# A minibinder for a Steinernema SGNH domain-containing protein

Target, the SGNH domain-containing protein from Steinernema: MAKSIDEIPVEPREKYTCALMGDSLTSKTGLVESYGRTVEHSNILHMPDYSCLYVSDGATRVELDVHESPSGGGQSQFADVILMAFNVASKESFDKIENVFLPLAKKNHPQIPVILVGSDVNLRYGAGEKAWTATPEMGFDLALRIGAVEYVECSSLHGHGVRILFEAAVKSAKKHKCDQERRKRRKCVIV

Starting binder: MKETSIDFSLSRTGGKLKAKLSRREIEDGKEKVIELEEFETSPKNFKKYKKLYDKAMKEVMEEEQ

Computed backbone of the complex, before any changes:
């Protein structure tokens, strides 16, 4: 394994697949689009069925293919990480995490790491009457109940937490893939 | 432009579940991570953690107007 020092070779492109799950009232598309508006030169490419996000992982750029689908895009492909998102102002979206999306993920991909996302957090702190909002404590407790590896609160409208969310997704996906390869064979033969 | 988030992370170390509250700021392409609290999960620690979390989030929301 050697690279030419005098030329910057085409680095091996790390590529991970992310399933973005959540109720239709959750701003899933907004999270992806908000990422594309970051001030860093991270790029986004929209494909018919998914979006390619280029994410910084230290000094390396990584491709994260994000599938947002009502049918749980990760079910049609392997996912390396799952983002389960709920809207902090919607009890229905919150309840669906445990009642709909967690069972689907466990059935199809029982060992894939899950990041719980509380979206539209600006709605919790805005003016006006609120019939229901999830508190940070409720989100944290839900993350513990479902075995999520992280809980992140975001606002796609303001871009709060969005870039950091996808960076966490890449780190979790990378760790999962490395762990899985070691379990499967203990690793390739060292030559 | 300044991006800020307040987040939890969970990890298992030595068979124990630990949580971290952190504030991340990205300004002019540089990330600054402030670890606000690390604790083993317990009811008492969670109440303290929540108080710190709510304070940080209110500050972020005031900056966004």
């Amino acid at each position: 394994m050697a690279k030419s020092i005098d030329e910057i070779p085409v680095e091996p492109r790390e590529k991970y697949t992310c399933a973005l799950m959540g109720d239709s009232l959750t701003s899933k598309t907004g999270l992806v689009e908000s990422y594309g508006r970051t001030v860093e030169h991270s790029n986004i490419l929209h494909m018919p069925d998914y979006s390619c996000l280029y994410v910084s992982d230290g000094a390396t750029r990584v491709e994260l293919d994000v599938h947002e689908s009502p049918s749980g895009g990760g079910q049609s492909q392997f996912a390396d990480v799952i983002l389960m998102a709920f809207n902090v102002a919607s009890k229905e979206s919150f309840d669906k995490i445990e009642n709909v999306f967690l069972p689907l993920a466990k059935k199809n991909h029982p060992q894939i790491p899950v990041i719980l996302v509380g979206s539209d957090v600006n709605l919790r702190y805005g003016a006006g009457e609120k019939a229901w909002t999830a508190t940070p404590e409720m989100g944290f407790d839900l993350a513990l109940r479902i075995g999520a590896v992280e809980y992140v609160e975001c606002s796609s409208l303001h871009g709060h937490g969005v870039r950091i969310l996808f960076e966490a997704a890449v780190k979790s996906a990378k760790k999962h893939k490395c762990d899985q390869e070691r379990r499967k064979r203990r690793k390739c033969v060292i030559v | 432009m300044k991006e800020t988030s307040i987040d939890f992370s969970l990890s298992r170390t030595g068979g124990k579940l630990k949580a971290k509250l952190s504030r991340r700021e990205i300004e002019d392409g540089k990330e600054k991570v402030i670890e606000l609290e690390e604790f083993e999960t317990s009811p008492k620690n969670f109440k303290k953690y929540k108080k710190l979390y709510d304070k940080a989030m209110k500050e972020v929301m005031e900056e966004e107007q």

All structures and binding effects here came from computational prediction, not measurement.

## Contacts along the strands and helix

The first mutant was D7N/R24K/I26M/V60P. In the binder's strands, Asp7 and Arg24 grazed target Ile164, and Ile26 packed against target Arg163; helical Val60 skimmed target His160. When these edits entered the starting design, predicted binding declined. No reliable pose emerged, though proline may have disrupted the helix. The start remained the current lead.

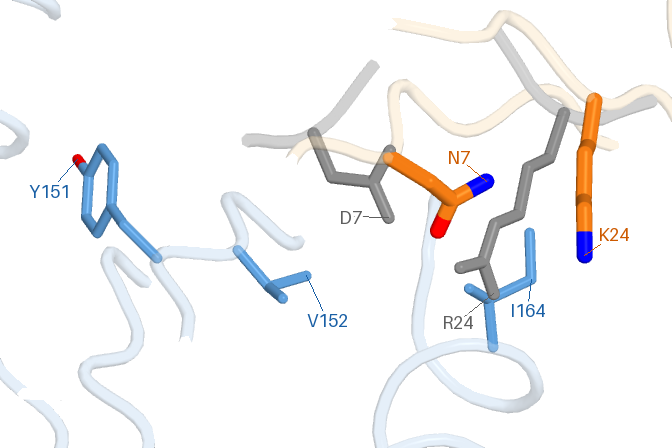
D7N and R24K on the earlier pose near target Tyr151, Val152 and Ile164, with old side chains gray, new ones orange and target residues blue. Dashes in these pictures mark polar contacts in a single prediction; a bond that most other predictions lack is treated as absent in the text.

Next came L17F/I26V/Y53R/D54Y. Binder Leu17 brushed target Leu144, Ile26 met target Arg163, and Asp54 grazed target Tyr125 and Pro136. Helical Tyr53 packed on target Pro136 and Glu153, hydrogen-bonding to the latter. The mutant showed a predicted loss in affinity and was dropped. Its placement was uncertain, but removing the tyrosine ring plausibly cost packing.

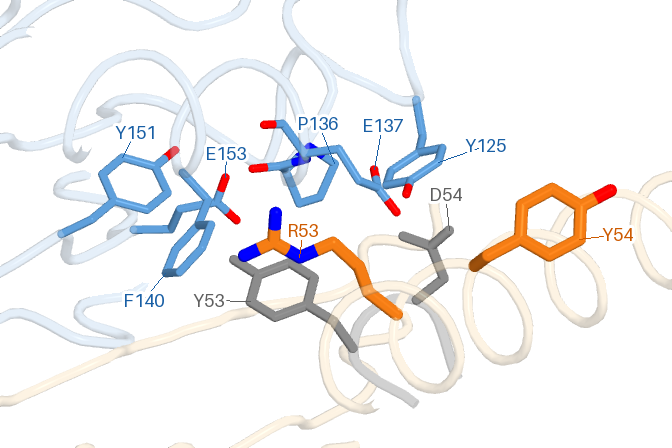
Y53R and D54Y near target Tyr125, Pro136 and Glu153.

F8R/D54E/E64K replaced the binder's Phe8, which lay against target Phe140 and Tyr151, the peripheral Asp54, and Glu64, which rested on target His158. With these applied, modelled binding went down sharply, and the lead stood. No dependable pose formed; charged arginine may have been a poor match for that aromatic patch.

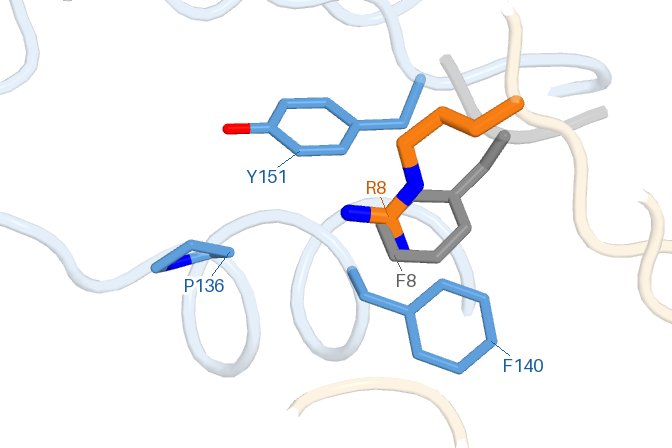
F8R on the earlier pose beside target Pro136, Phe140 and Tyr151.

## The first strand and its neighbours

In E3Y/D7Y/L10M/M57F, binder Glu3 and Asp7 had only brushed target Thr38 and Ile164, respectively. Leu10 had packed on target Phe140, and helical Met57 on target Tyr125. The predicted verdict was reduced binding, so the edits were discarded. Without a trustworthy pose, the cause stayed unclear.

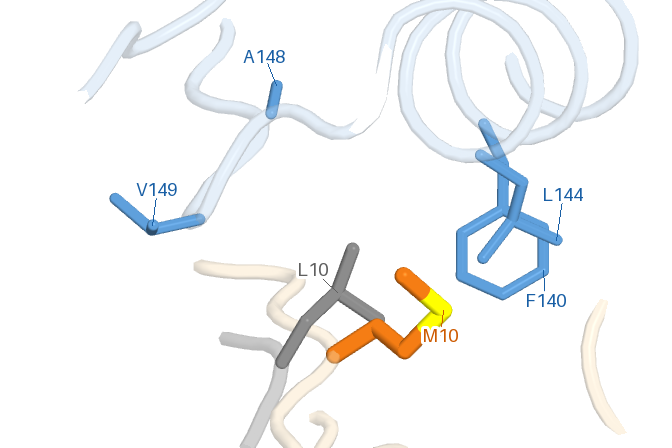
L10M on the earlier pose near target Phe140 and Leu144.

T4D/D7E/L10P/Y53Q changed binder Thr4, which shared a backbone hydrogen bond with target His160, and Asp7, beside target Ile164. It also replaced Leu10 and Tyr53, the partners of target Phe140 and Glu153. The affinity prediction pointed down, leaving the lead unchanged. The pose was unresolved, but proline lacks an amide hydrogen and probably suited the strand badly.

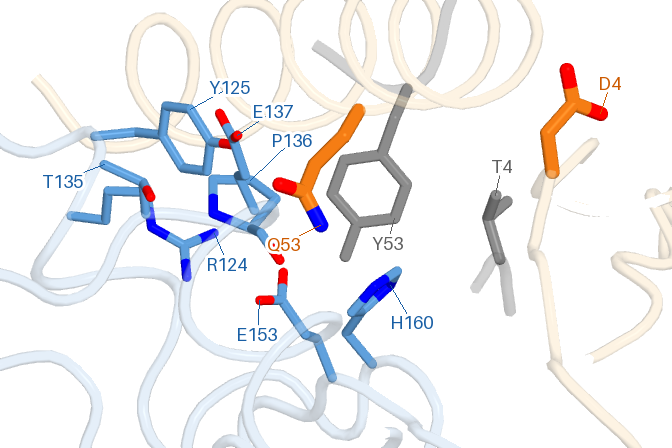
Y53Q and T4D on the earlier pose, with target Pro136, Glu153 and His160.

S5I/D7E/K58R involved lightly engaged binder positions. Ser5 grazed target His160 and Gly161, Asp7 grazed target Ile164, and helical Lys58 had no lasting contact. Once these were introduced, predicted binding improved greatly, and the mutant became the current lead.

Glu7 formed a salt bridge with target Arg163 and packed on Ile164, presumably helped by its longer side chain. Arg58 settled against target Tyr125, while Ile5 touched the target only lightly. Binder Ile6 gained a backbone hydrogen bond with target Gly161, although binder Phe8 left target Tyr151 and binder Phe46 left target Phe140. No single edit could be credited, and D7E had also appeared in the preceding, discarded mutant.

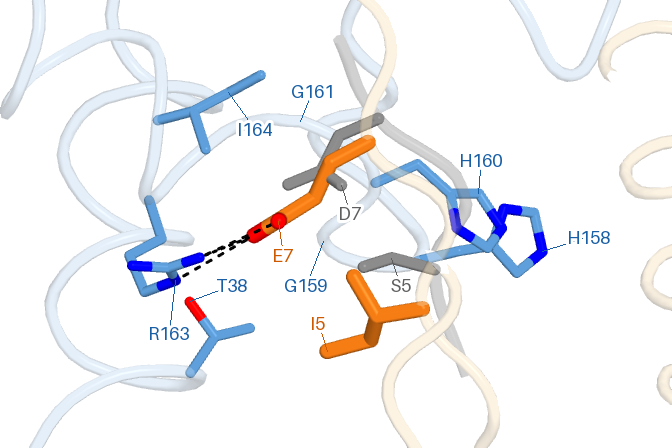
D7E and S5I near target His160, Gly161, Arg163 and Ile164, with the old binder laid onto the new pose.

## The helix face and strand edge

S9A/K47R/K50I/E64A came next. Binder Ser9 hydrogen-bonded to target Glu150 and packed on it and Val152. In the helix, Lys47 had no stable partner, Lys50 lay on target Pro136 and Glu137, and Glu64 hydrogen-bonded to target His158. The mutant showed a predicted gain in affinity and took over as lead.

Ala9 and Ile50 kept their predecessors' packing, while Arg47 and Ala64 made no lasting contact. Binder Lys20 gained a salt bridge to target Glu150, and binder Phe46 shifted back onto target Phe140. The lost hydrogen bonds were apparently dispensable, perhaps because exposed polar groups bond about as well with water.

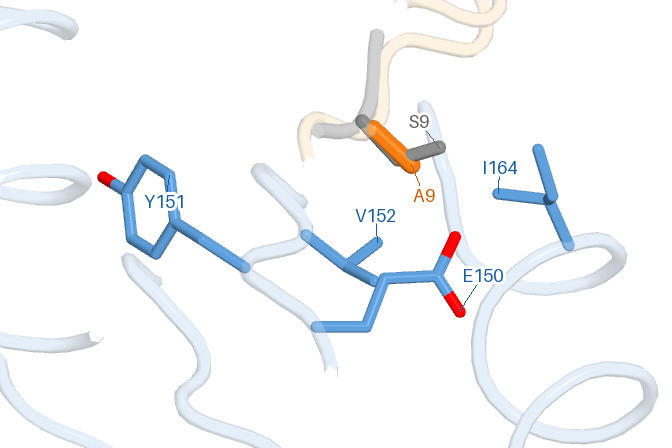
S9A beside target Glu150, Tyr151 and Val152.

In F8L/P43R/D54E/V60A, binder Phe8 had been paired backbone to backbone with target Glu153. In the helix, Pro43 had no steady partner, Asp54 packed on and hydrogen-bonded to target Tyr125, and Val60 skimmed target His160. With these edits, modelled binding went up, and they were carried forward.

Leu8 kept the backbone pairing, Glu54 moved onto target Pro136, and Ala60 stayed marginal. Arg43 formed salt bridges with target Glu137 and Asp141, and binder Arg47 now reached Glu137 too, although the Lys20 bridge disappeared. Matching positive charge to this acidic target helix was a likely benefit, though not one tested alone.

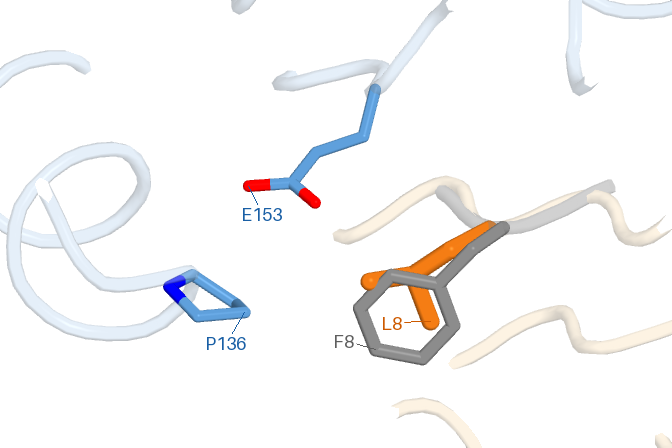
F8L near target Pro136 and Glu153.

I6V/L8R/F46P/M61F altered binder Ile6, backbone-bonded to target His160 and Gly161, and Leu8, paired with target Glu153. Helical Phe46 had packed on target Phe140, and Met61 on target Asn122, Tyr125 and His158. The computed verdict was greatly reduced binding, and the lead was kept. No credible pose remained. A helix proline and the return of arginine at position 8 were both suspects.

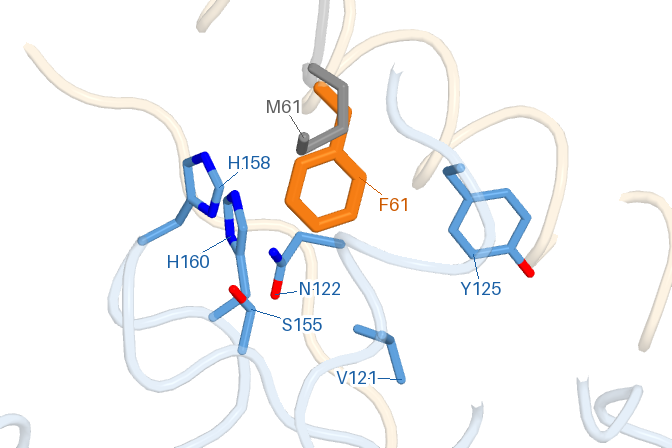
M61F among target Asn122, Tyr125 and His158.

## Along the paired strand

L8R/L10W/K20L again replaced binder Leu8, opposite target Glu153. Leu10 had packed on target Phe140 and Tyr151 while pairing with the Tyr151 backbone, and second-strand Lys20 had rested on target Ile164. The affinity prediction fell steeply, and the mutant was set aside. It could not be placed reliably; tryptophan may have crowded the aromatic patch, and arginine remained suspect.

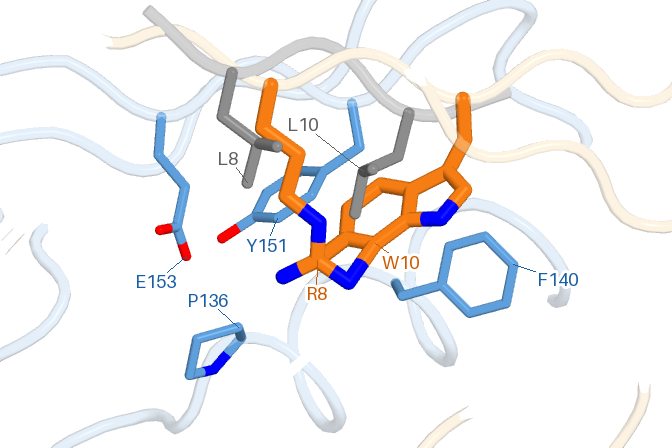
L10W and L8R near target Phe140, Tyr151 and Glu153.

E7N/A9V/L10E/R24F targeted binder Glu7, salt-bridged to target Arg163, and Ala9, packed on target Glu150. It also changed Leu10, against target Phe140 and Tyr151, and Arg24, against the like-charged target Arg163. When these entered the current lead, predicted binding declined sharply, so none was kept.

The pose shifted. Asn7 retained target Ile164 but lost the salt bridge, Val9 stayed on target Glu150, and Phe24 met target His160. Glu10 lost the backbone pairing and only grazed target Phe140, while binder Ile6 lost its backbone bonds. Putting charge on a hydrophobic patch and removing a favourable charge pair probably loosened the strand.

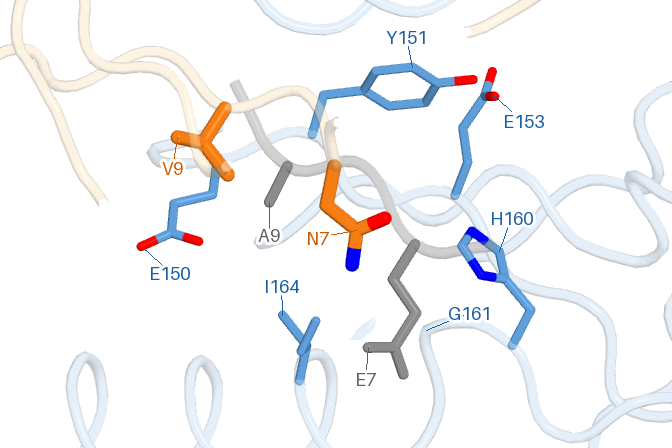
E7N and A9V near target Glu150, Gly161 and Ile164, with the old binder laid onto the new pose.

In I6Y/L8F/R24L/R43H, binder Ile6 and Leu8 had made backbone bonds to target His160, Gly161 and Glu153. Arg24 had lain on target Arg163, and Arg43 had bridged to target Glu137 and Asp141. The mutant showed a large predicted loss in affinity and was not retained.

Tyr6 and Phe8 preserved the backbone bonds, and Tyr6 added packing on target His160. However, Leu24 hardly reached target Arg163, His43 had no steady contact, and binder Arg47 lost its packing on target Glu137. Histidine, shorter and mostly neutral, probably could not replace arginine at the acidic patch.

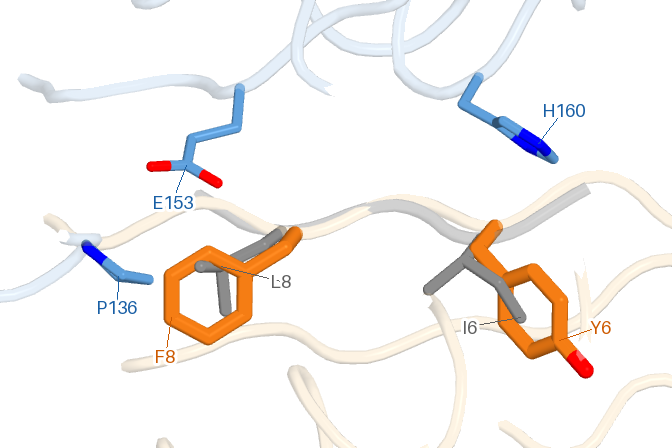
L8F and I6Y near target Pro136, Glu153 and His160.

L8A/K18E/R47L/M57G replaced binder Leu8, paired with target Glu153, and Lys18, close to the like-charged target Lys171. Arg47 had been salt-bridged to target Glu137, and Met57 had packed on target Tyr125 and His160. With these applied, modelled binding dropped heavily, and the lead stayed. The pose was uncertain. Any relief of repulsion may have been outweighed by the lost salt bridge, reduced packing and a helix-weakening glycine.

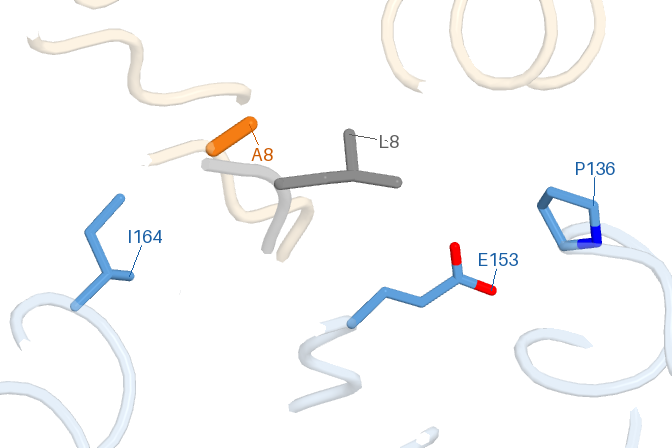
L8A near target Pro136, Glu153 and Ile164.

## Around target Tyr125 and Pro136

F46L/Y53F/E54K/M57W lay entirely in the binder's helix. Phe46 had contacted target Phe140, Tyr53 and Glu54 target Pro136, and Met57 target Tyr125 and His160. Tyr53 had also hydrogen-bonded to target Glu153. The predicted verdict was much weaker binding, and the lead held. No firm pose emerged, but phenylalanine lacks the hydroxyl for that bond, and tryptophan may have been too bulky.

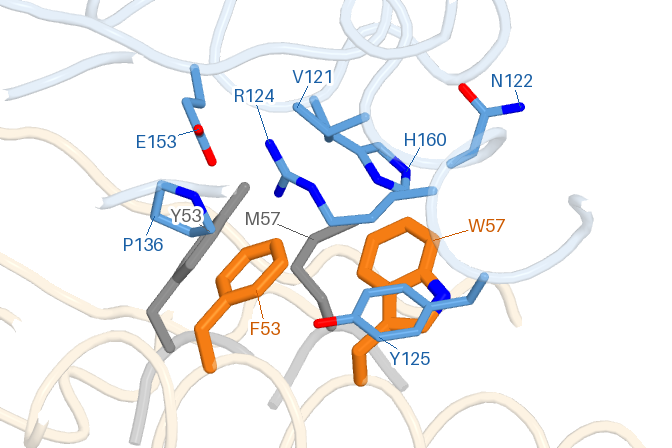
M57W and Y53F near target Tyr125, Pro136, Glu153 and His160.

L8V/R12V/E54R/A60L changed binder Leu8, opposite target Glu153, and Arg12, packed on target Leu144. Helical Glu54 had rested on target Pro136, and Ala60 had skimmed target His160. The affinity prediction pointed far down, so the edits were dropped. With no dependable pose, contacts could not explain the loss.

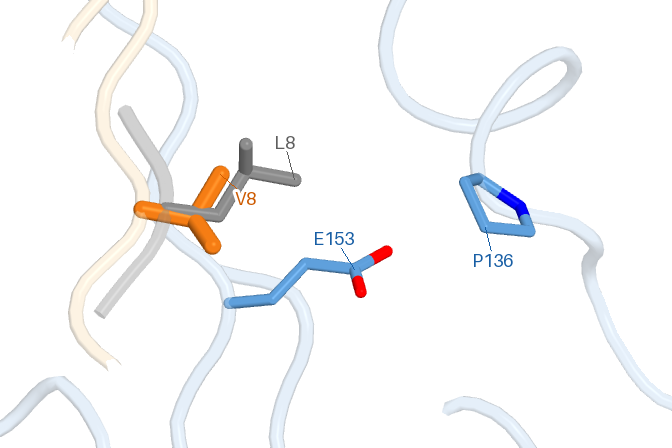
L8V near target Pro136 and Glu153.

In L10I/I50N/E54W/M61Q, binder Leu10 had packed on target Phe140 and Tyr151, Ile50 on target Pro136 and Glu137, and Glu54 on target Pro136. Met61 had touched target Asn122, Tyr125 and His158. When these were introduced, predicted binding declined steeply, and the lead was retained.

Ile10 kept its backbone bond but stopped packing on target Tyr151. Asn50 held only target Pro136, and Gln61 only target Tyr125. Trp54 found target Arg124 and Tyr125, which apparently did not offset the thinner packing elsewhere.

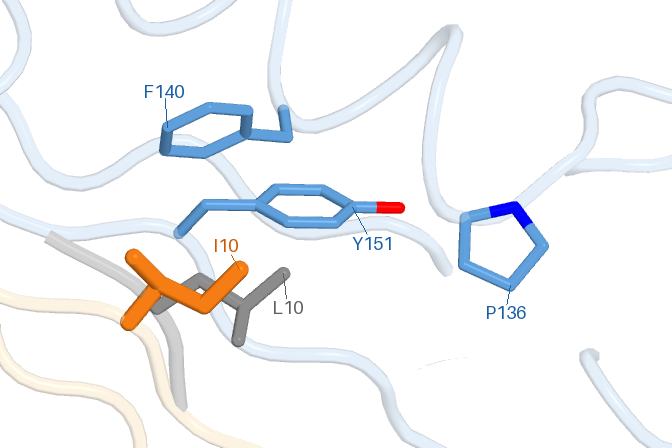
L10I beside target Pro136, Phe140 and Tyr151.

## What the target wants from a binder

The best design combined S5I/D7E/K58R, S9A/K47R/K50I/E64A and F8L/P43R/D54E/V60A. It had a confidently modelled interface and was predicted to bind far better than the start.

Final binder: MKETIIELALSRTGGKLKAKLSRREIEDGKEKVIELEEFETSRKNFRKYIKLYEKAMREAMEEAQ

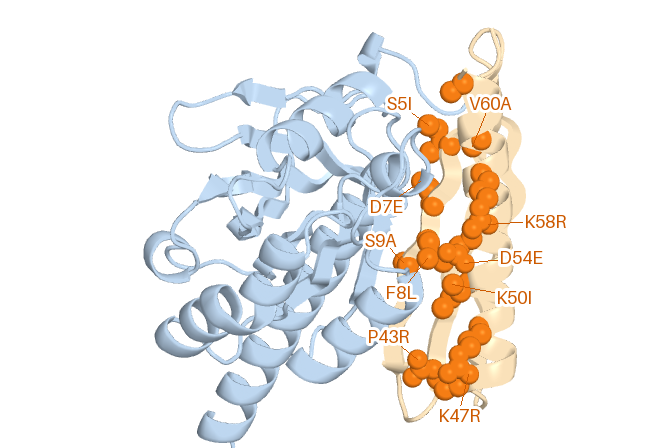
The final complex, with the target pale blue, the binder pale orange and side chains that differ from the start as orange spheres.

Because edits came in groups, individual preferences remained inferences. The predictions favored a binder strand whose positions 6, 8 and 10 paired with the backbone at target Gly161, Glu153 and Tyr151. They favored leucine at binder positions 8 and 10, the latter against target Phe140 and Tyr151, and glutamate at 7 facing target Arg163.

In the binder's helix, they favored arginines at 43 and 47 for the acidic target patch of Glu137 and Asp141. Packing came from Phe46 on target Phe140, Ile50 on target Pro136, and Met57, Arg58 and Met61 around target Tyr125. Binder Tyr53 supplied both a ring for target Pro136 and a hydroxyl for target Glu153.

The predictions argued against proline within the strand or helix, charge at binder positions 8 or 10, bulky aromatics replacing the helix methionines, and removal of the salt bridges to target Arg163, Glu137 and Asp141.